Biochemist: The target is a DUF5753 domain-containing protein from Streptosporangiaceae, possibly just one domain of it.

Target sequence: MSICAHRLACEEETRHQRLAMLRHALQQQGHPSTLVRHRHGRWSLKSGGQTVYCGGADGVYAYITQHGLILVPADDDNLAHAVQRLIDGHLR

Starting nanobody, numbered sequentially: QVQLVESGGGLVQAEGSLRLSCLVSGDVSFFVFAGWYRQAPGKQREFVARILYDGSTDYADSVRGRFTISKDNSKKTLYLQMGSLQPEDTAVYYCRLVSRYDYWGQGTQVTVSS

Predicted complex (target, then binder):
Amino acid sequence: MSICAHRLACEEETRHQRLAMLRHALQQQGHPSTLVRHRHGRWSLKSGGQTVYCGGADGVYAYITQHGLILVPADDDNLAHAVQRLIDGHLR
Amino acid sequence: QVQLVESGGGLVQAEGSLRLSCLVSGDVSFFVFAGWYRQAPGKQREFVARILYDGSTDYADSVRGRFTISKDNSKKTLYLQMGSLQPEDTAVYYCRLVSRYDYWGQGTQVTVSS
């Protein structure tokens, strides 16, 4: 039995859930966004011309832009900051 | 395209010291964390130390106070300073860098003799 294989599947599901949290927070602010599933089961979130990824492992995750910048930690406490960073980048 | 290359492993007597290096090459400007893991024969790979993007560090209890993780951004190198080495520290040590993707080095052998 491979713990590593199970762990990899759990990690990608966690990253997916963190992006879904961000999508929900954007929707609550009236900003459209789309979850996109890629090959190998990886996900991204598209919002206003930007693409956001969730990076991290082992309980430590962050939202990362398409340009490699870390927006904020990917957790409940930082969702409002992540939303604001995305809105500011698009509108102004 | 990211590659991690560890170096600095070898044979050392108990109570000795070693410094491991991990050279990061390729297109990685940012990471969520970088760290060191180890695997002894017949055991599962275990966490040793990591440094997060904000500079904070975490250590496994078994190495806290003896090992120090650090990085040099200009040289794109992650370090593990290992002191007060004991035979139970014998393992293959792996460098890991976690960003949008999860990257691992090939490992370097550390052997601590009695």
């Amino acid at each position: 039995m491979s713990i590593c294989a199970h762990r990899l599947a759990c990690e990608e599901e966690t990253r997916h859930q963190r992006l879904a949290m961000l999508r929900h927070a954007l929707q609550q602010q009236g900003h459209p966004s789309t979850l996109v599933r890629h090959r190998h089961g990886r996900w991204s979130l598209k919002s206003g011309g930007q693409t956001v990824y969730c990076g991290g492992a082992d309980g430590v995750y962050a939202y990362i832009t398409q340009h490699g910048l870390i927006l904020v930690p990917a957790d409940d406490d930082n969702l409002a900051h992540a939303v604001q960073r995305l809105i500011d980048g698009h509108l102004r | 395209q990211v590659q991690l290359v560890e170096s600095g492993g070898g044979l050392v007597q108990a109570e000795g010291s070693l410094r491991l290096s991990c050279l990061v090459s390729g297109d990685v400007s940012f990471f969520v964390f970088a760290g060191w893991y180890r695997q002894a024969p017949g055991k599962q790979r275990e966490f040793v130390a990591r440094i997060l993007y904000d500079g904070s560090t975490d250590y496994a209890d078994s190495v806290r106070g003896r090992f120090t993780i650090s990085k040099d951004n200009s040289k794109k190198t992650l370090y593990l300073q290992m002191g007060s080495l004991q035979p139970e520290d014998t393992a293959v040590y792996y460098c890991r860098l976690v960003s949008r993707y999860d990257y691992w080095g090939q490992g370097t052998q550390v052997t601590v003799s009695s």

Structural biologist: Every structure and binding effect described here is a computational prediction, not a measurement.

Biochemist: In the binder's CDR3, Arg100 packs against target Tyr53 and makes a backbone hydrogen bond to target Arg42. Assume Arg100Leu is introduced. Is binding predicted to drop?

Structural biologist: No, it's predicted to rise, and this becomes the parent for the next step. Leucine keeps those contacts and adds target Ile64, although binder Tyr37 loses its hydrogen bond to target Asp58. A hydrophobic side chain probably suits this patch better than a positive charge near Arg42.

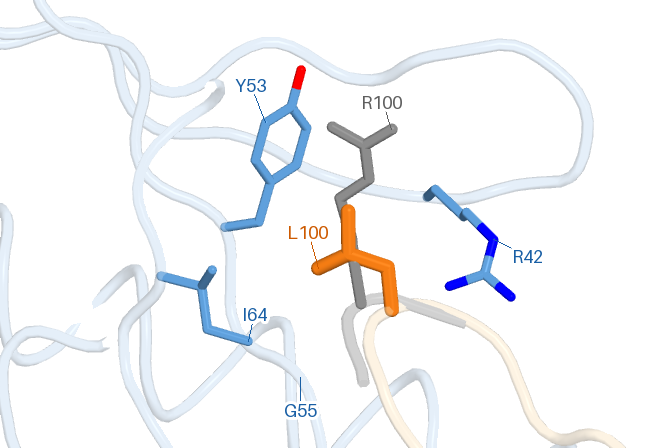
Arg100Leu, with the old side chain gray, the new one orange, and target Arg42, Tyr53 and Ile64 blue. These views use one predicted model apiece and draw its polar contacts as dashes; only those that persist from model to model count as bonds in the text.

Biochemist: In CDR1, Phe30 touches target Ile64 and Gly68, and Val32 covers Gly55, Gly56, Val60 and Ala62. CDR3's Val98 meets target Gly56. Is Phe30Ile + Val32Leu + Val98Arg predicted to bind less well than the parent?

Structural biologist: Yes, far less well. Ile30 and Leu32 shift toward target Ile70, with Leu32 leaving Gly56 and Val60. Arg98 hydrogen-bonds to the target's Gly56 backbone but sits near its Arg15, so charge repulsion may contribute.

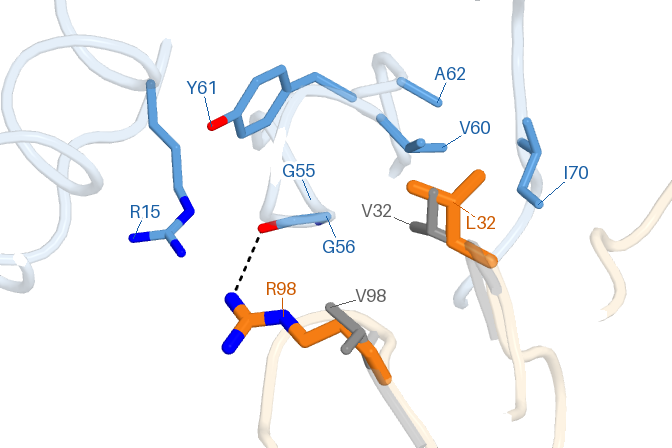
Val32Leu and Val98Arg among target Arg15, Gly56, Val60 and Ile70.

Biochemist: Binder Ser29 has no steady contact, Val32 covers the target's Gly55 to Ala62 stretch, and Leu100 meets its Arg42, Tyr53 and Ile64. Would Ser29Gln + Val32Leu + Leu100Tyr change predicted binding?

Structural biologist: Yes, it would be weaker. Gln29 stays free, and Tyr100 adds hydrogen bonds to the backbone of target Thr65 and Gly68. But Leu32 again leaves Gly56 and Val60, and binder Ser99 loses its backbone bond to Gly56. Larger side chains may unseat the loops.

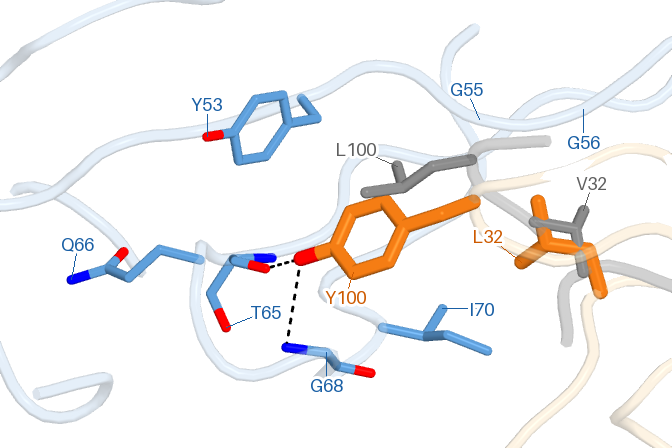
Leu100Tyr and Val32Leu near target Gly56, Thr65, Gly68 and Ile70.

Biochemist: Binder Phe33 rests on target Ala57 and Val60, Val98 touches Gly56, and Tyr101 grazes Arg42. Do the predictions make Phe33Ile + Val98Leu + Tyr101Phe worth pursuing?

Structural biologist: No, predicted binding is far worse, and the binder finds no reliable placement. Losing the ring at 33 or crowding 98 could be responsible.

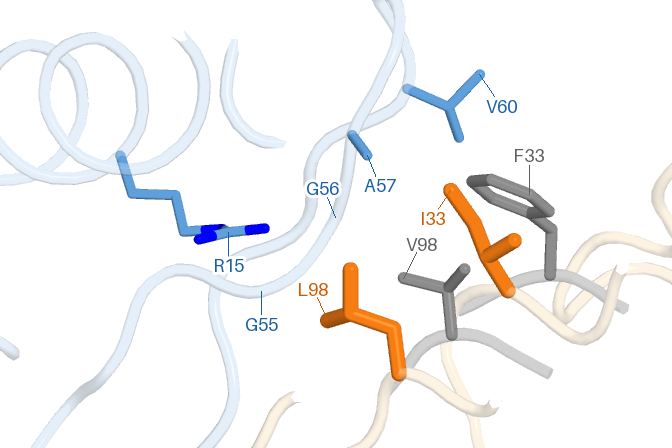
Val98Leu and Phe33Ile beside target Gly56, Ala57 and Val60.

Biochemist: The binder's own Tyr53, in CDR2, touches target Ile70. Val98 meets target Gly56, and Leu100 the patch of Tyr53 and Ile64. In what direction, if any, would Tyr53Glu + Val98Met + Leu100Asp move predicted binding?

Structural biologist: Sharply downward, with no dependable complex to inspect. Placing carboxylates against hydrophobic surfaces is plausibly costly, as is lengthening residue 98.

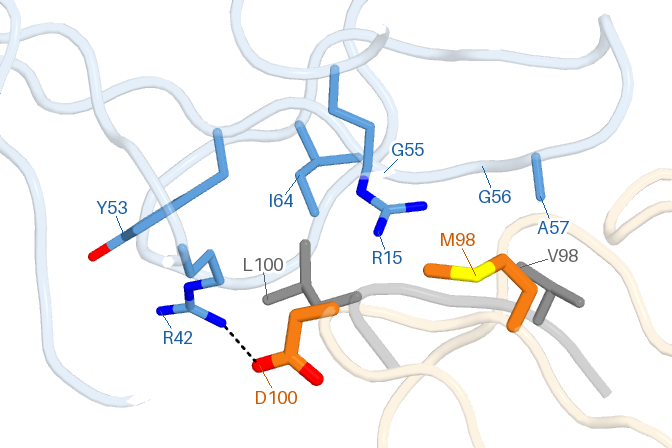
Leu100Asp and Val98Met near target Arg42, Tyr53, Gly56 and Ile64.

Biochemist: Binder Phe31 brushes target Ile70, Ser99 pairs backbones with Gly56, and Leu100 packs against the target's Tyr53 and Ile64. Assume Phe31Arg + Ser99Thr + Leu100Ile goes in. Is binding predicted to drop?

Structural biologist: Yes, it is. Arg31 remains peripheral and Thr99 keeps the backbone bond, but Ile100 loses target Ile64. Branching closer to the backbone may fit this patch less well.

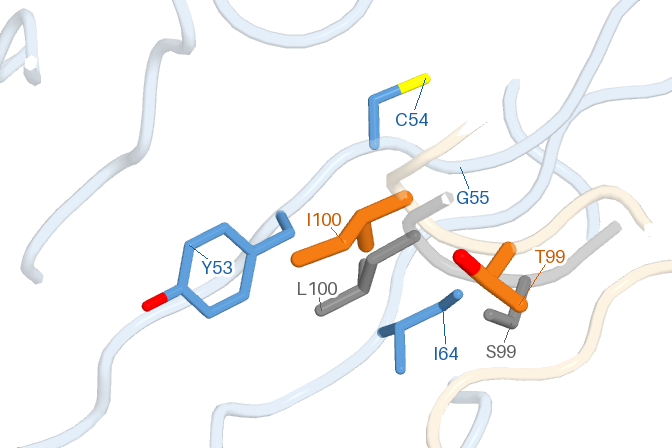
Leu100Ile and Ser99Thr beside target Tyr53, Gly55 and Ile64.

Biochemist: Binder Phe30 contacts target Ile64 and Gly68, binder Tyr53 meets Ile70, and Val98 touches Gly56. Is Phe30Val + Tyr53Asn + Val98Ser expected to bind less well than the parent?

Structural biologist: No, better, and it becomes the parent. Val30 contacts target Gly68 and Ile70, Asn53 retains Ile70, and Ser98 skims Gly56 and Ala57. Binder Arg50 now reaches target Val60, and Tyr37 regains Asp58. Smaller side chains may let the binder settle, though no single edit can be credited.

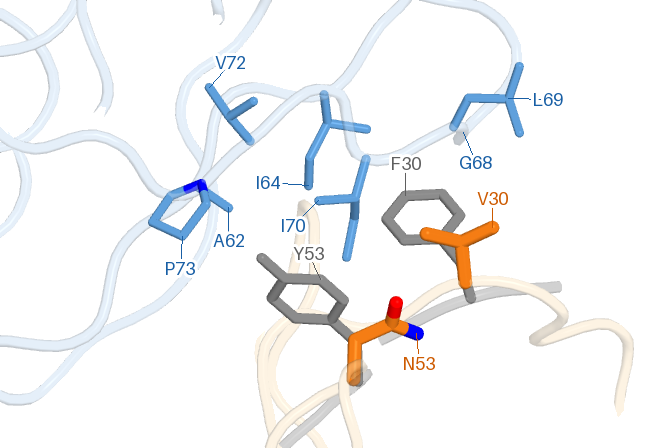
Phe30Val and Tyr53Asn near target Ile64, Gly68 and Ile70.

Biochemist: The binder's Gly55, in CDR2, has no steady contact. Ser99 pairs with the target's Gly56 backbone, and Asp102 grazes its Arg15 and Ala57. Would Gly55Asp + Ser99Tyr + Asp102Glu alter predicted binding?

Structural biologist: Yes, it would be stronger, so all three carry forward into the new parent. Tyr99 keeps the backbone pairing, covers target Ile64, Gly68 and Ile70, and hydrogen-bonds to Gly68's backbone, while binder Val30 loses that patch. The longer Glu102 forms a salt bridge with target Arg15. Asp55 stays free, so the CDR3 edits are the likelier contributors.

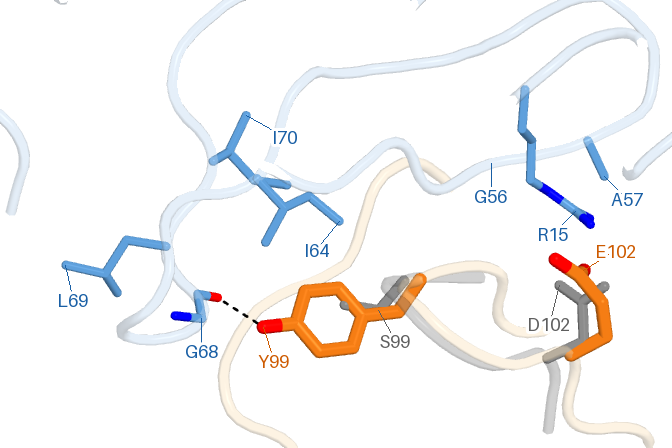
Ser99Tyr and Asp102Glu with target Arg15, Ile64, Gly68 and Ile70.

Biochemist: Binder Phe33 lies on target Ala57 and Val60, Asn53 now just brushes Ile70, and Tyr99 spans Gly56, Ile64, Gly68 and Ile70. Is Phe33Trp + Asn53Ser + Tyr99Ser worth pursuing for binding?

Structural biologist: No, it's predicted to bind worse. Trp33 adds hydrogen bonds to the backbone of target Ala57 and Val60, and Ser53 changes little. Ser99 retains only the Gly56 pairing, so losing the tyrosine's contacts probably outweighs any gain.

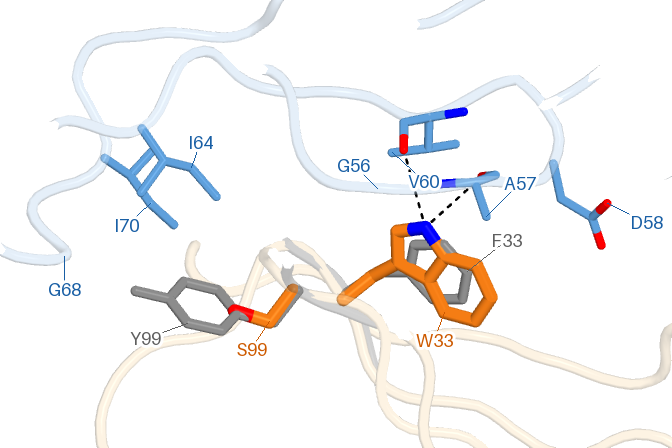
Tyr99Ser and Phe33Trp with target Ala57, Val60, Ile64 and Ile70.

Biochemist: Binder Phe31 grazes target Ile70, Leu52 touches Val60, and Tyr99 covers the Ile64 and Ile70 patch. Which way, if any, would Phe31Lys + Leu52Ala + Tyr99Lys move predicted binding?

Structural biologist: Far downward, leaving no credible docking. Lysine is probably a poor substitute for a ring against isoleucines, and alanine may be too short to reach target Val60.

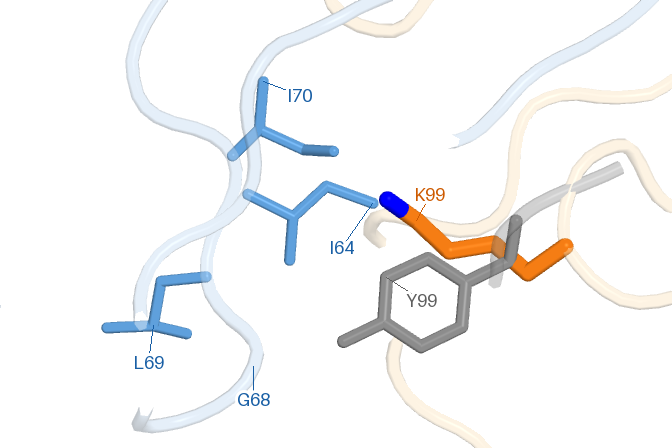
Tyr99Lys, laid onto the parent's pose, beside target Ile64, Gly68 and Ile70.

Biochemist: Binder Arg96, in CDR3, forms a salt bridge with target Asp58. Phe33 packs on Ala57 and Val60, and Ser98 skims Gly56 and Ala57. Suppose we have Phe33Tyr + Arg96Gln + Ser98Leu. Is binding predicted to fall?

Structural biologist: Yes, steeply, and the binder's position becomes uncertain. Neutral glutamine cannot preserve the salt bridge, and leucine may crowd the target's loop.

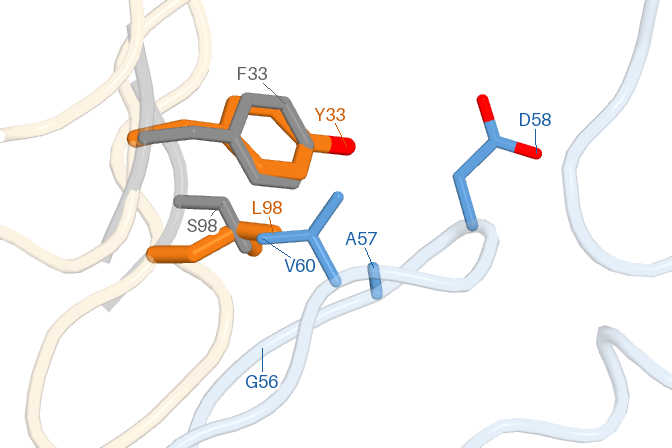
Phe33Tyr and Ser98Leu beside target Gly56, Ala57, Asp58 and Val60.

Biochemist: Binder Arg96 pairs with target Asp58, Ser98 lies by Gly56 and Ala57, and Leu100 packs against target Arg42, Tyr53 and Ile64. Is Arg96Leu + Ser98Asn + Leu100Lys predicted to bind less well?

Structural biologist: Yes, much less well, with no trustworthy arrangement. The salt bridge is removed and positive charge returns near target Arg42; either could hurt.

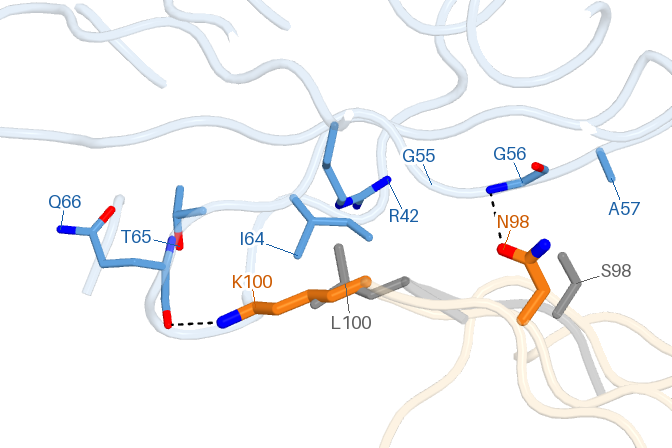
Leu100Lys and Ser98Asn near target Arg42, Gly56, Ala57 and Ile64.

Biochemist: Binder Phe33 contacts target Ala57 and Val60, Asn53 grazes Ile70, and Arg96 meets Asp58. Would Phe33Glu + Asn53Thr + Arg96Ser bind any differently in the predictions?

Structural biologist: Yes, far more weakly, and no convincing complex emerges. Adding an acid near target Asp58 while removing its positive partner probably turns attraction into repulsion.

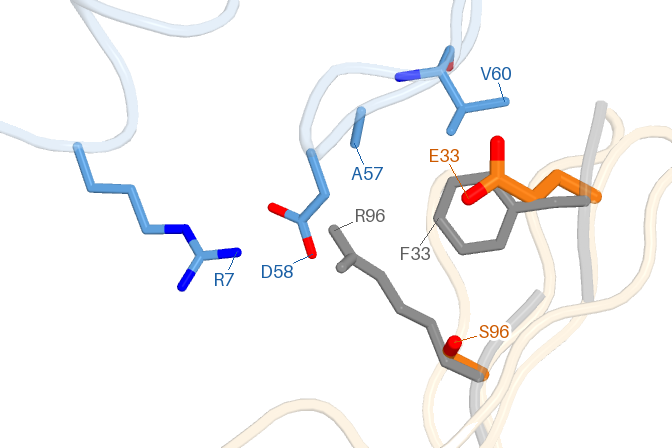
Phe33Glu and Arg96Ser, laid onto the parent's pose, near target Ala57, Asp58 and Val60.

Biochemist: Binder Phe31 brushes target Ile70, Phe33 covers Ala57 and Val60, and Leu100 meets the target's Arg42, Tyr53 and Ile64. Is Phe31Tyr + Phe33Val + Leu100Ile worth pursuing?

Structural biologist: No, predicted binding is worse. Tyr31 stays marginal, Val33 loses target Ala57, and Ile100 keeps its backbone bond to Arg42 but stops packing against it. Binder Tyr99 loses the Gly56 pairing, and Arg96 comes near target Glu11 and Arg15, suggesting that the binder shifts.

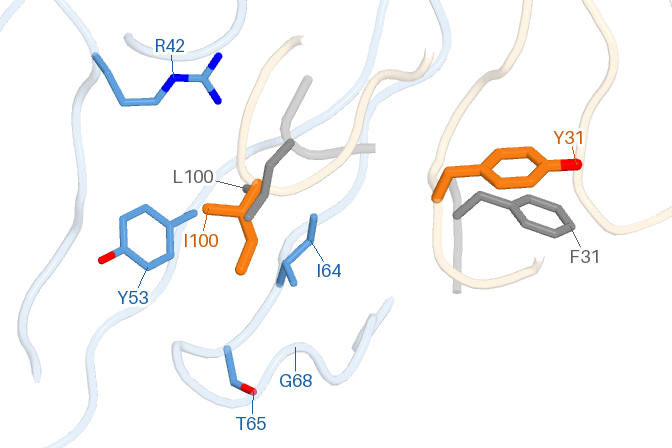
Leu100Ile and Phe31Tyr with target Arg42, Tyr53 and Ile64.

Biochemist: Binder Val32 nestles among target Gly55, Gly56, Val60, Tyr61 and Ala62, Phe33 touches Ala57 and Val60, and Arg96 pairs with Asp58. In what direction, if any, would Val32Tyr + Phe33Leu + Arg96Val move predicted binding?

Structural biologist: Well downward, without a reliable placement. Tyrosine may be too large for valine's niche, and the salt bridge is again removed.

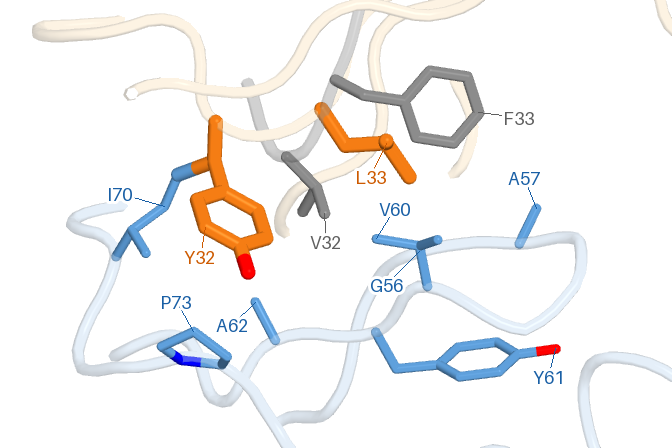
Val32Tyr and Phe33Leu among target Gly56, Ala57, Val60 and Ala62.

Biochemist: Binder Phe33 rests on target Ala57 and Val60, while the backbones of Tyr99 and Leu100 bond to target Gly56 and Arg42, their side chains flanking Ile64. Assume Phe33Tyr + Tyr99Ala + Leu100Pro is introduced. Is binding predicted to drop?

Structural biologist: Yes, greatly. Tyr33 moves off target Val60 toward Gly56 and Asp58, and Ala99 only skims Gly55 and Ile64. Pro100 still packs on the target's Tyr53 and Ile64, but both backbone bonds vanish. Proline lacks an amide hydrogen and constrains the chain, so it may distort CDR3.

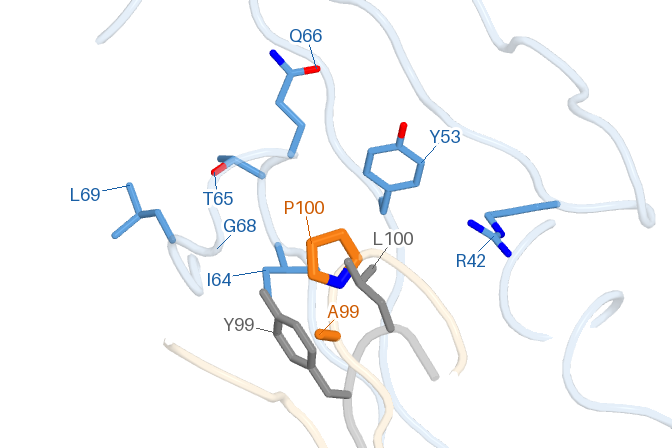
Leu100Pro and Tyr99Ala near target Arg42, Tyr53, Ile64 and Gly68.

Biochemist: Which design comes out best overall?

Structural biologist: The one carrying Phe30Val + Tyr53Asn + Gly55Asp + Val98Ser + Ser99Tyr + Arg100Leu + Asp102Glu. It is predicted to bind far better than the start, with a confidently modelled interface.

Final sequence: QVQLVESGGGLVQAEGSLRLSCLVSGDVSVFVFAGWYRQAPGKQREFVARILNDDSTDYADSVRGRFTISKDNSKKTLYLQMGSLQPEDTAVYYCRLSYLYEYWGQGTQVTVSS

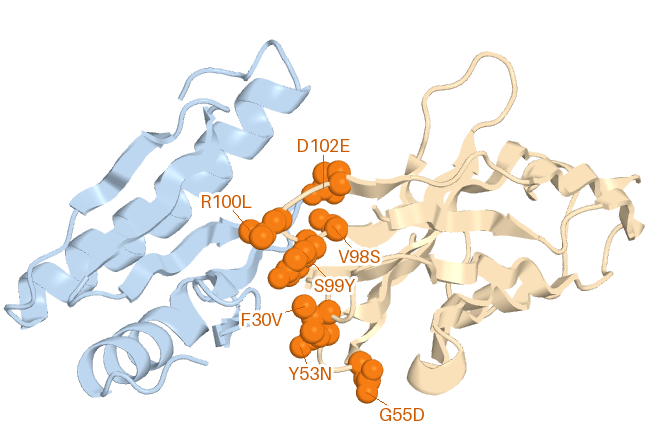
The final complex, with the target pale blue, the binder pale orange, and side chains that differ from the start as orange spheres.

Biochemist: What does this target want from a binder?

Structural biologist: The predictions favor a CDR3 whose backbone bonds to target Gly56 and Arg42, with tyrosine at 99 covering Ile64 and Ile70, and leucine at 100 against the target's Tyr53 and Ile64. They favor complementary charges: binder Arg96 for target Asp58, which Tyr37 also hydrogen-bonds, and Glu102 for target Arg15. Around target Val60, they favor the binder's compact Val32 and aromatic Phe33, supported by Arg50 and Leu52.

They disfavor removing Arg96, enlarging residues 32 or 98, stripping the ring from 99, and putting charge or proline at 100. Only Arg100Leu is tested alone, so the other preferences are inferred from combined edits. Extra hydrogen bonds do not appear to compensate for lost packing or backbone pairing.